# Side-chain changes in a nanobody against a DUF1579 protein

The target is a bacterial DUF1579 domain-containing protein: MPAMGPDQPRQKSKGKETVRSLGGLWTLGEGESELPDGTTGRTLMTLGFDPVKGRFVGSFIGSMMTHHWLYEGTLDETANVLTLESSGPNMMGDGAIIPYRDVITLRSPDHRILASYMPDGKGGWSEFMTAQYRRMA

Starting nanobody, numbered sequentially rather than by an antibody scheme: EVQLVESGGGVVQPGGSLRLSCAASGSNLIFHILYWYRQAAGIERELIATIRSDGSTNYVDSVKGRFTISRDNSENTMYLQMNSLRAEDTGLYYCAAVLIFPFRELKYWGQGTLVTVSS

Computed backbone of the complex, before any changes:
Amino acid sequence: MPAMGPDQPRQKSKGKETVRSLGGLWTLGEGESELPDGTTGRTLMTLGFDPVKGRFVGSFIGSMMTHHWLYEGTLDETANVLTLESSGPNMMGDGAIIPYRDVITLRSPDHRILASYMPDGKGGWSEFMTAQYRRMA
Amino acid sequence: EVQLVESGGGVVQPGGSLRLSCAASGSNLIFHILYWYRQAAGIERELIATIRSDGSTNYVDSVKGRFTISRDNSENTMYLQMNSLRAEDTGLYYCAAVLIFPFRELKYWGQGTLVTVSS
């Protein structure tokens, strides 16, 4: 369950993540990490299923960012692919609000793939990030 | 494709100054946390200065008061002004940029620029 960043040395990502259930209805993820300069980053994520919408809903905030990320998403038929949709600043550009899509694919209990997409400017989607996460033990 | 290119390194005498630049292409740096690292021969890469998107900074003790990190978002460039240079400041200087998304961070490294403080 905890994501491991593919490019970070273990020592430089000194951090904790706790994940717990709130009433069996919501997943709450709390993250804390020490950044390389000794300051502390903190994050809070929520994820739950809204039966009226028939979709997952969630949120993300962090002490290093001001945007309130709101998610809606779906699992595929096999419960292996979670697609989360949100909107937020184009952080690789000028900060204009654009849609984002994060696709999380569970390949096995110990292996998942994240692929993130943003608009390509032509009515389609461009993958700007992909990573594989493997549980090491 | 994001690239960071350092420049401004060179040979300087003790007590001298250099200004390093880190220019980005393929992404705007407005939202990134930006870092300078240095690496002396045989030593692990050391973080020396940080500048965040809000302009706040942090320095390790060995460079405080001598080095100043800054950013110019209109030029898509970060700088390190290095004053009162010492022999122990000799090393390869790298810039790095970190962009934090809800599920992960993206980190990019430059290739480095060499600073030699000759005694």
């Amino acid at each position: 369950m905890p994501a491991m960043g593919p490019d970070q040395p273990r020592q430089k990502s000194k951090g904790k993540e706790t994940v717990r259930s709130l009433g069996g209805l919501w997943t709450l993820g709390e993250g804390e990490s020490e950044l390389p300069d000794g300051t502390t980053g903190r994050t809070l994520m929520t994820l739950g299923f809204d039966p009226v919408k028939g979709r997952f809903v969630g949120s993300f905030i962090g002490s290093m960012m001001t945007h309130h990320w709101l998610y809606e998403g779906t699992l595929d038929e096999t419960a292996n692919v979670l697609t989360l949709e949100s909107s937020g600043p184009n952080m690789m550009g000028d900060g204009a609000i654009i849609p984002y899509r994060d696709v999380i694919t569970l390949r096995s209990p110990d292996h998942r793939i994240l692929a993130s997409y943003m608009p390509d400017g032509k009515g389609g989607w461009s993958e700007f990030m992909t990573a594989q996460y493997r549980r090491m033990a | 494709e994001v690239q960071l290119v350092e420049s401004g390194g060179g040979v300087v005498q003790p007590g001298g100054s250099l200004r390093l630049s880190c220019a980005a292409s393929g992404s705007n740096l407005i939202f990134h946390i930006l870092y300078w690292y240095r690496q002396a021969a045989g030593i692990e890469r050391e973080l020396i200065a940080t500048i965040r998107s809000d302009g706040s900074t942090n320095y390790v003790d060995s460079v405080k008061g001598r080095f100043t990190i800054s950013r110019d978002n209109s030029e898509n460039t970060m700088y390190l002004q290095m004053n009162s240079l010492r022999a122990e400041d000799t090393g390869l200087y790298y810039c790095a940029a970190v962009l934090i998304f809800p599920f992960r961070e993206l980190k990019y490294w430059g290739q480095g620029t060499l600073v030699t403080v000759s005694s």

All structures and outcomes here are computed predictions, and none has been checked by experiment.

## N58I/F103V

N58I/F103V ranks far lower than the starting design, our first template. In CDR3, F103 rests against target M45, Y71 and L84, while N58 in CDR2 only grazes target D37. The model cannot place the candidate reliably. Valine may be too short for that hydrophobic patch, although the two changes are not tested separately.

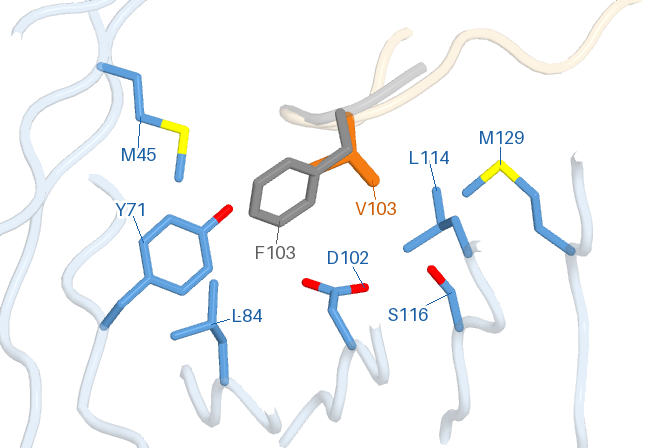
F103V near target M45, Y71 and L84, with the old side chain gray, the new one orange and target residues blue. In every panel, a dashed line is a polar contact in that particular model; some don't hold up in repeat predictions, and the text doesn't count them.

## L99F/E105H

L99F/E105H is predicted to be very harmful. The template's CDR3 sets L99 against target M91, and E105 has no lasting partner. No dependable complex emerges, so crowding by the larger phenylalanine is only one possible cause; the lost negative charge is another.

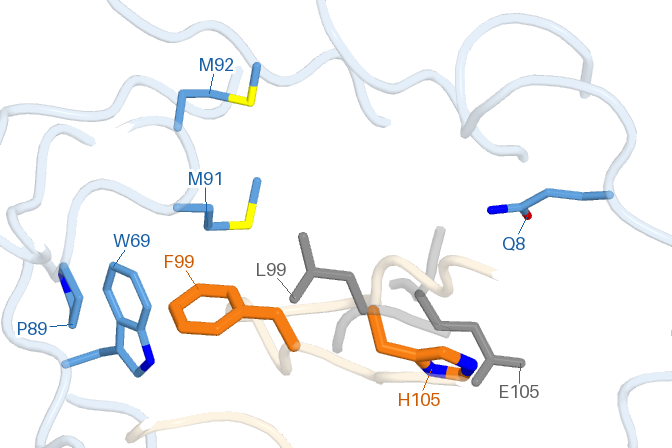
L99F/E105H with target Q8, W69, P89, M91 and M92.

## N28D/F31R

By the model, N28D/F31R is much less likely to bind. In the template's CDR1, N28 makes a backbone hydrogen bond with target M92 and touches G93, while F31 lies on target M91, D94 and G95. The candidate's position is uncertain. Aspartate might be repelled by target D94, but its effect cannot be separated from arginine's.

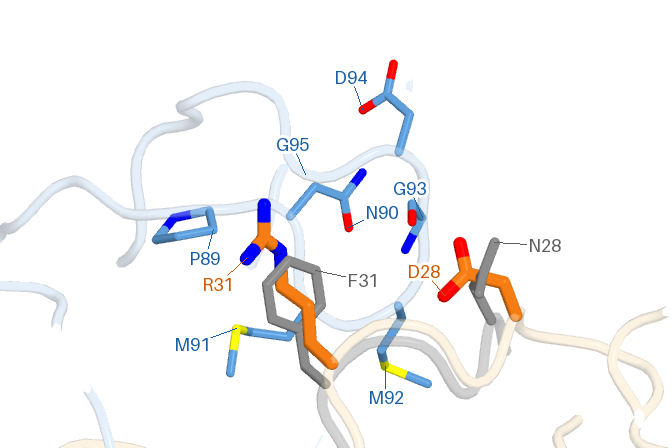
N28D/F31R beside the target segment from P89 to G95.

## T50Y/L99W

T50Y/L99W is computed to be highly unfavorable. Both changes enlarge residues already in contact: T50 in CDR2 meets target D37, and L99 meets target M91. The model finds no convincing arrangement. Both aromatic replacements of L99 accompany large losses, which suggests limited room there.

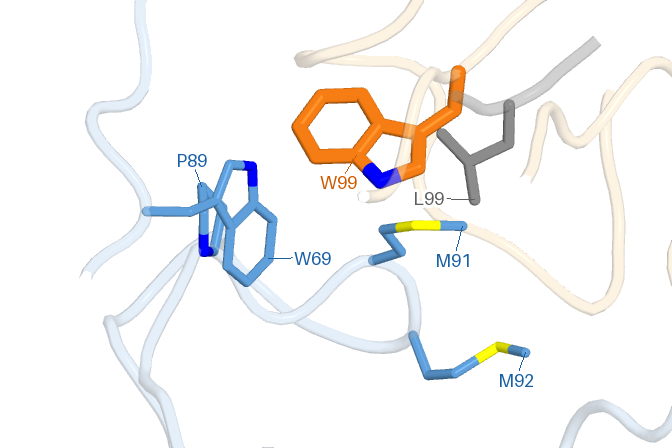
L99W near target W69, P89, M91 and M92.

## F101Y/R104F

F101Y/R104F ranks higher and becomes the template. In CDR3, Y101 keeps phenylalanine's contacts with target M91, Y100 and F128. F104 retains arginine's partners, target L114 and M129, and adds target S116 and F128. The binder's F103 also reaches target I104.

An aromatic ring plausibly suits these largely nonpolar strands better than arginine, whose charge is costly to bury, though Y101 may share the credit.

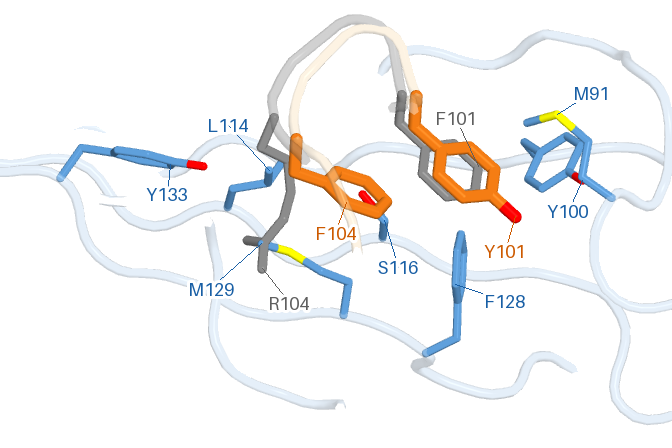
F101Y/R104F among target M91, Y100, L114, S116, F128 and M129.

## N28F/R52L

N28F/R52L is expected to reduce affinity sharply. Leucine cannot make the salt bridge that R52 in CDR2 forms with target D37, and phenylalanine adds bulk where N28 approaches target M92 and G93. Either could matter, and there is no trustworthy structure to distinguish them.

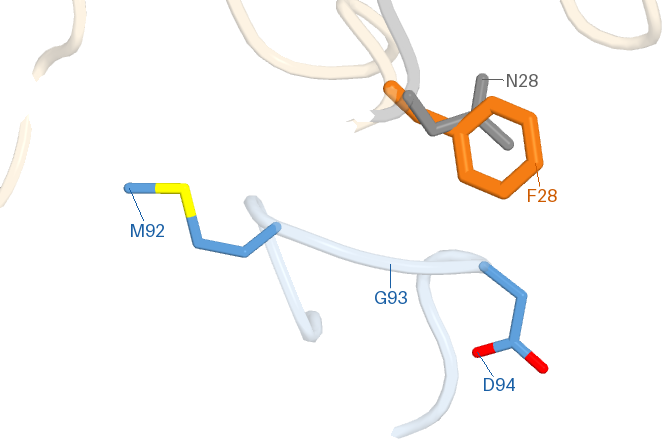
N28F beside target M92, G93 and D94.

## S27W/Y108M

S27W/Y108M ranks lower than the template. S27 in CDR1 and Y108 in CDR3 both brush target M92. W27 still only skims that loop, whereas M108 contacts target M4 and G5.

The binder shifts, giving Y101 a hydrogen bond to target D102 but separating N28, F31 and F103 from target G93, M91 and L84, respectively. The gains apparently fail to repay the lost packing.

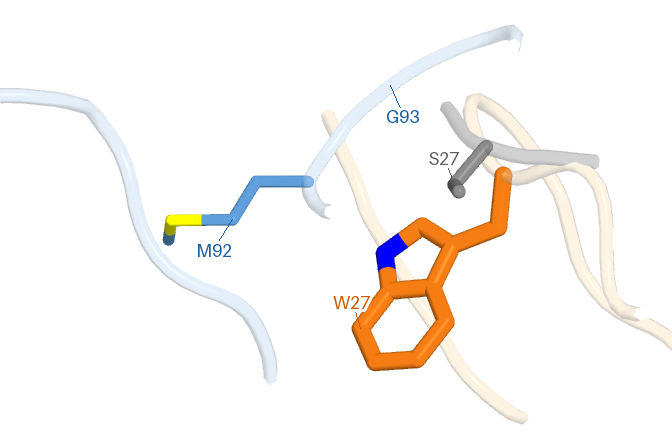
S27W near target M92 and G93, with the old binder superimposed on the new pose.

## F31H/E105Q

The prediction for F31H/E105Q is strongly unfavorable. The template's F31 lies against target P89, M91 and G95, and E105 still lacks a stable contact. The candidate has no reliable placement. Histidine may pack less well on this nonpolar surface, but E105 also loses its charge, as it does in L99F/E105H.

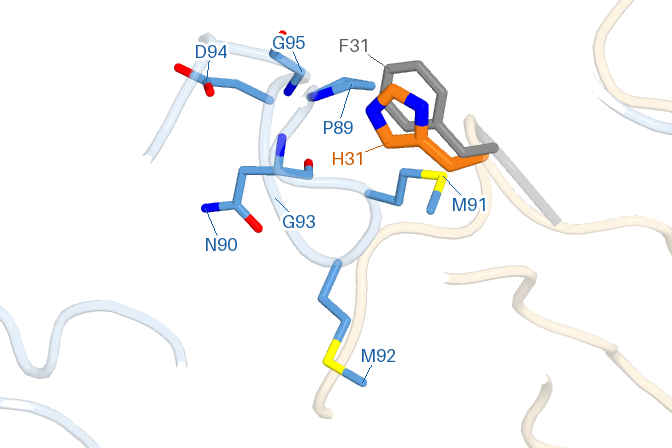
F31H near target P89, M91 and G95, with the variant superimposed on the earlier design's pose.

## N28F/Y108L

N28F/Y108L is predicted to be harmful. Neither new residue holds a target contact, and the backbone hydrogen bond from position 28 to target M92 disappears. As the binder moves, E1, V2 and I30 gain contacts, but F31, Y101 and F104 lose target G95, F128 and L114, respectively. Even a backbone bond can depend on side chains, perhaps because they shape the loop.

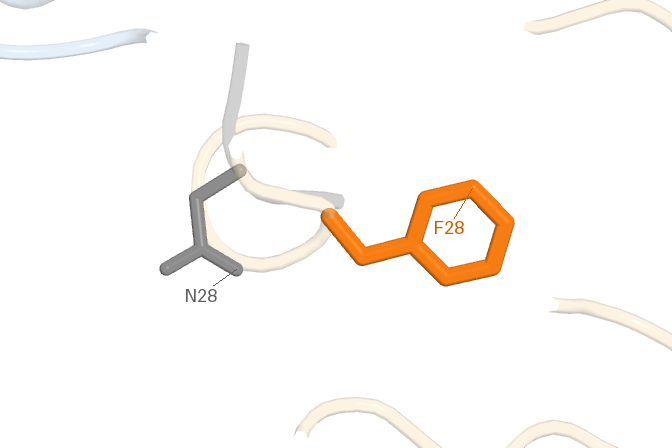
N28F with the old binder superimposed on the new pose and no target residue close enough to draw.

## Y101W/F103N

Y101W/F103N is less likely to bind, by the model. W101 keeps tyrosine's partners and adds target W69 and M92. N103 preserves contact with target L114 and a backbone hydrogen bond to target Y133, but gives up target M45, Y71, L84, D102 and I104. The binder's P102 also loses target Y71. Together with the valine candidate, this suggests that position 103 needs a large hydrophobic side chain.

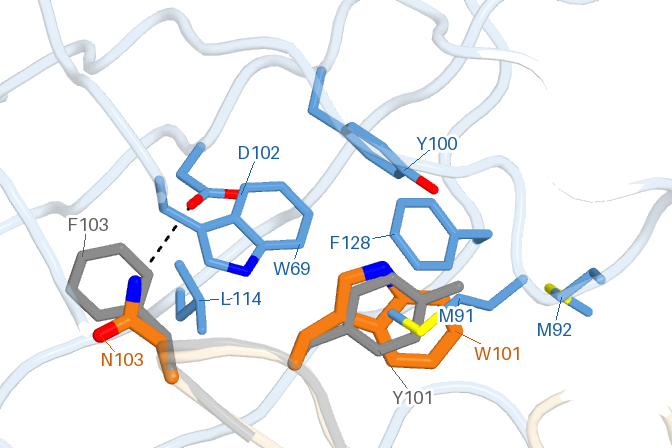
Y101W/F103N among target W69, M91, M92, Y100 and L114.

## P102N/L106A

P102N/L106A ranks far below the template. In CDR3, P102 nestles against target F60, W69 and Y71, while L106 lightly touches target M92 and M129. The new complex is too uncertain to inspect. Proline may both stiffen the loop and offer a nonpolar face to those aromatic rings, although shortening L106 could also contribute.

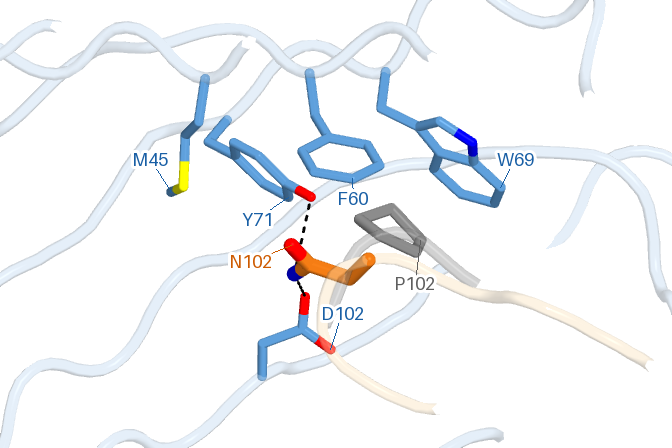
P102N near target F60, W69 and Y71.

## S53L/N58K

S53L/N58K is expected to enhance affinity, and both CDR2 changes join the template. S53 has no regular partner, but L53 reaches target M65 and T66. Where N58 grazes target D37, K58 hydrogen-bonds to its backbone and lies against both it and target T39. The longer side chains seem to close gaps.

Elsewhere, N28 trades packing against target G93 for a backbone hydrogen bond, and Y101 gains a hydrogen bond to target Y100.

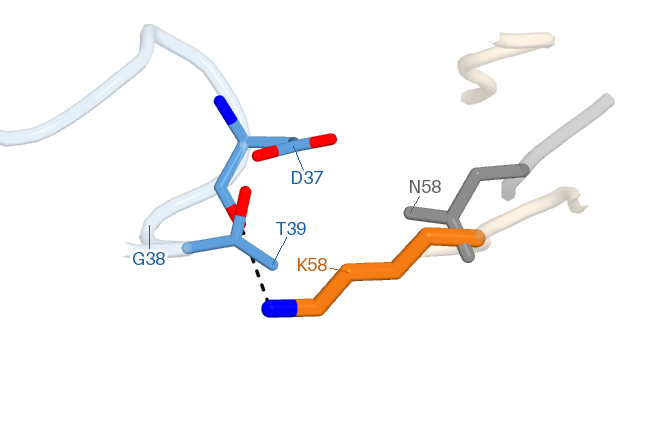
N58K beside target D37, G38 and T39.

## H32Y/P102K

H32Y/P102K is computed to be unfavorable. In CDR1, Y32 turns a marginal contact with target M91 into a hydrogen bond to its backbone. K102 keeps proline's aromatic neighbors, adding a hydrogen bond to target S86 and a salt bridge with target D102. Y101 switches its hydrogen bond from target Y100 to D102, and N28 loses its bond to target G93.

These contacts do not readily explain the decline. Burying lysine or losing proline's rigidity may cost more than the new bonds return.

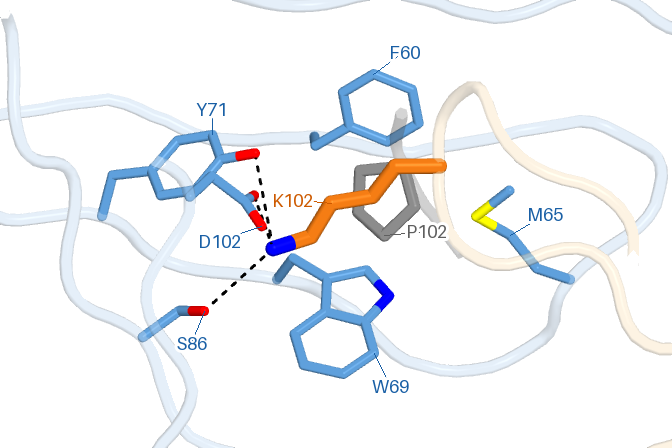
P102K among target F60, W69, Y71, S86 and D102.

## F31R/I100F

F31R/I100F is predicted to be helpful and becomes the template. R31 keeps target P89 but gives up M91 and G95. In CDR3, F100 retains isoleucine's contact with target M64 and adds target L35.

The binder shifts: S27 and N28 lose interactions with target M91–G93, while G26 and Y101 hydrogen-bond to the backbones of target D94 and P89, respectively, and I33 meets target M64. Broader hydrophobic packing may contribute to the gain. F31R also appears in the poorly ranked N28D/F31R, so a pair's outcome is no verdict on each member.

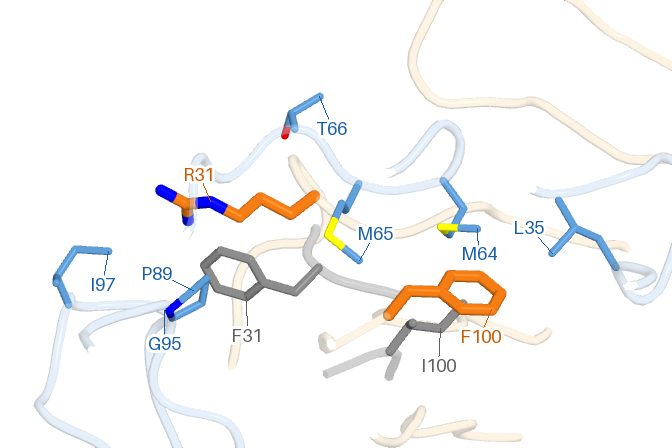
F31R/I100F with target L35, M64, P89 and G95.

## L53P/K107E

L53P/K107E ranks about the same, leaving the template unchanged. P53 keeps target T66 but loses M65. In CDR3, K107 skims target M4 and G5, whereas E107 forms a salt bridge with target R10. Meanwhile, R52 exchanges its salt bridge with target D37 for a hydrogen bond to the backbone of target S63. The gains and losses may cancel.

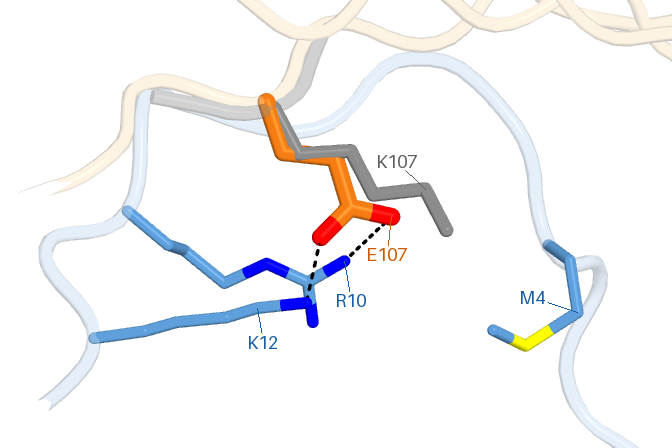
K107E near target M4, R10 and K12.

## What this target wants from a binder

The best design carries F31R/S53L/N58K/I100F/F101Y/R104F, ranks far higher than the start and has a confidently predicted interface.

Its sequence is: EVQLVESGGGVVQPGGSLRLSCAASGSNLIRHILYWYRQAAGIERELIATIRLDGSTKYVDSVKGRFTISRDNSENTMYLQMNSLRAEDTGLYYCAAVLFYPFFELKYWGQGTLVTVSS

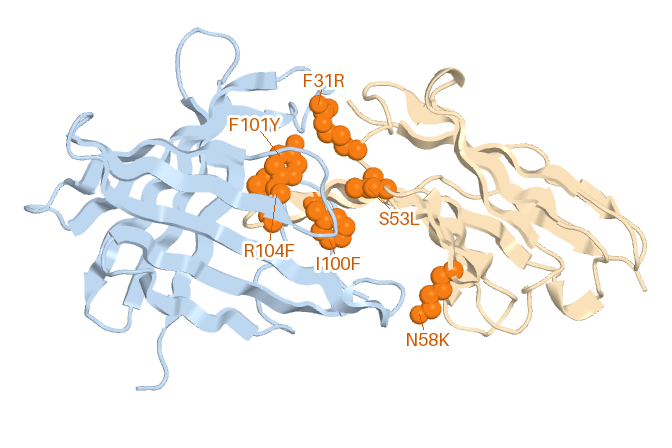
The final complex, with the target pale blue, the binder pale orange and side chains that differ from the start as orange spheres.

The predictions favor a hydrophobic, largely aromatic CDR3. F100 covers target L35 and M64; Y101 meets target W69, M91 and Y100; and compact P102 fits against target F60 and W69. F103 engages target M45 and L114, while F104 lies on target M91, F128 and M129.

In CDR2, they favor long, basic R52 and K58 around target D37, with nonpolar L53 against target M65 and T66. CDR1 contributes hydrogen bonds to the backbone of target G93 and D94, and accepts arginine at 31 alongside F100.

Because every change comes paired, the cautions are inferences. The predictions argue against aromatic residues at binder position 99, smaller or polar residues at 103, and replacing N28 or P102. Candidates that replace R52, E105 or Y108 also rank lower, and added hydrogen bonds or salt bridges do not guarantee higher predicted affinity.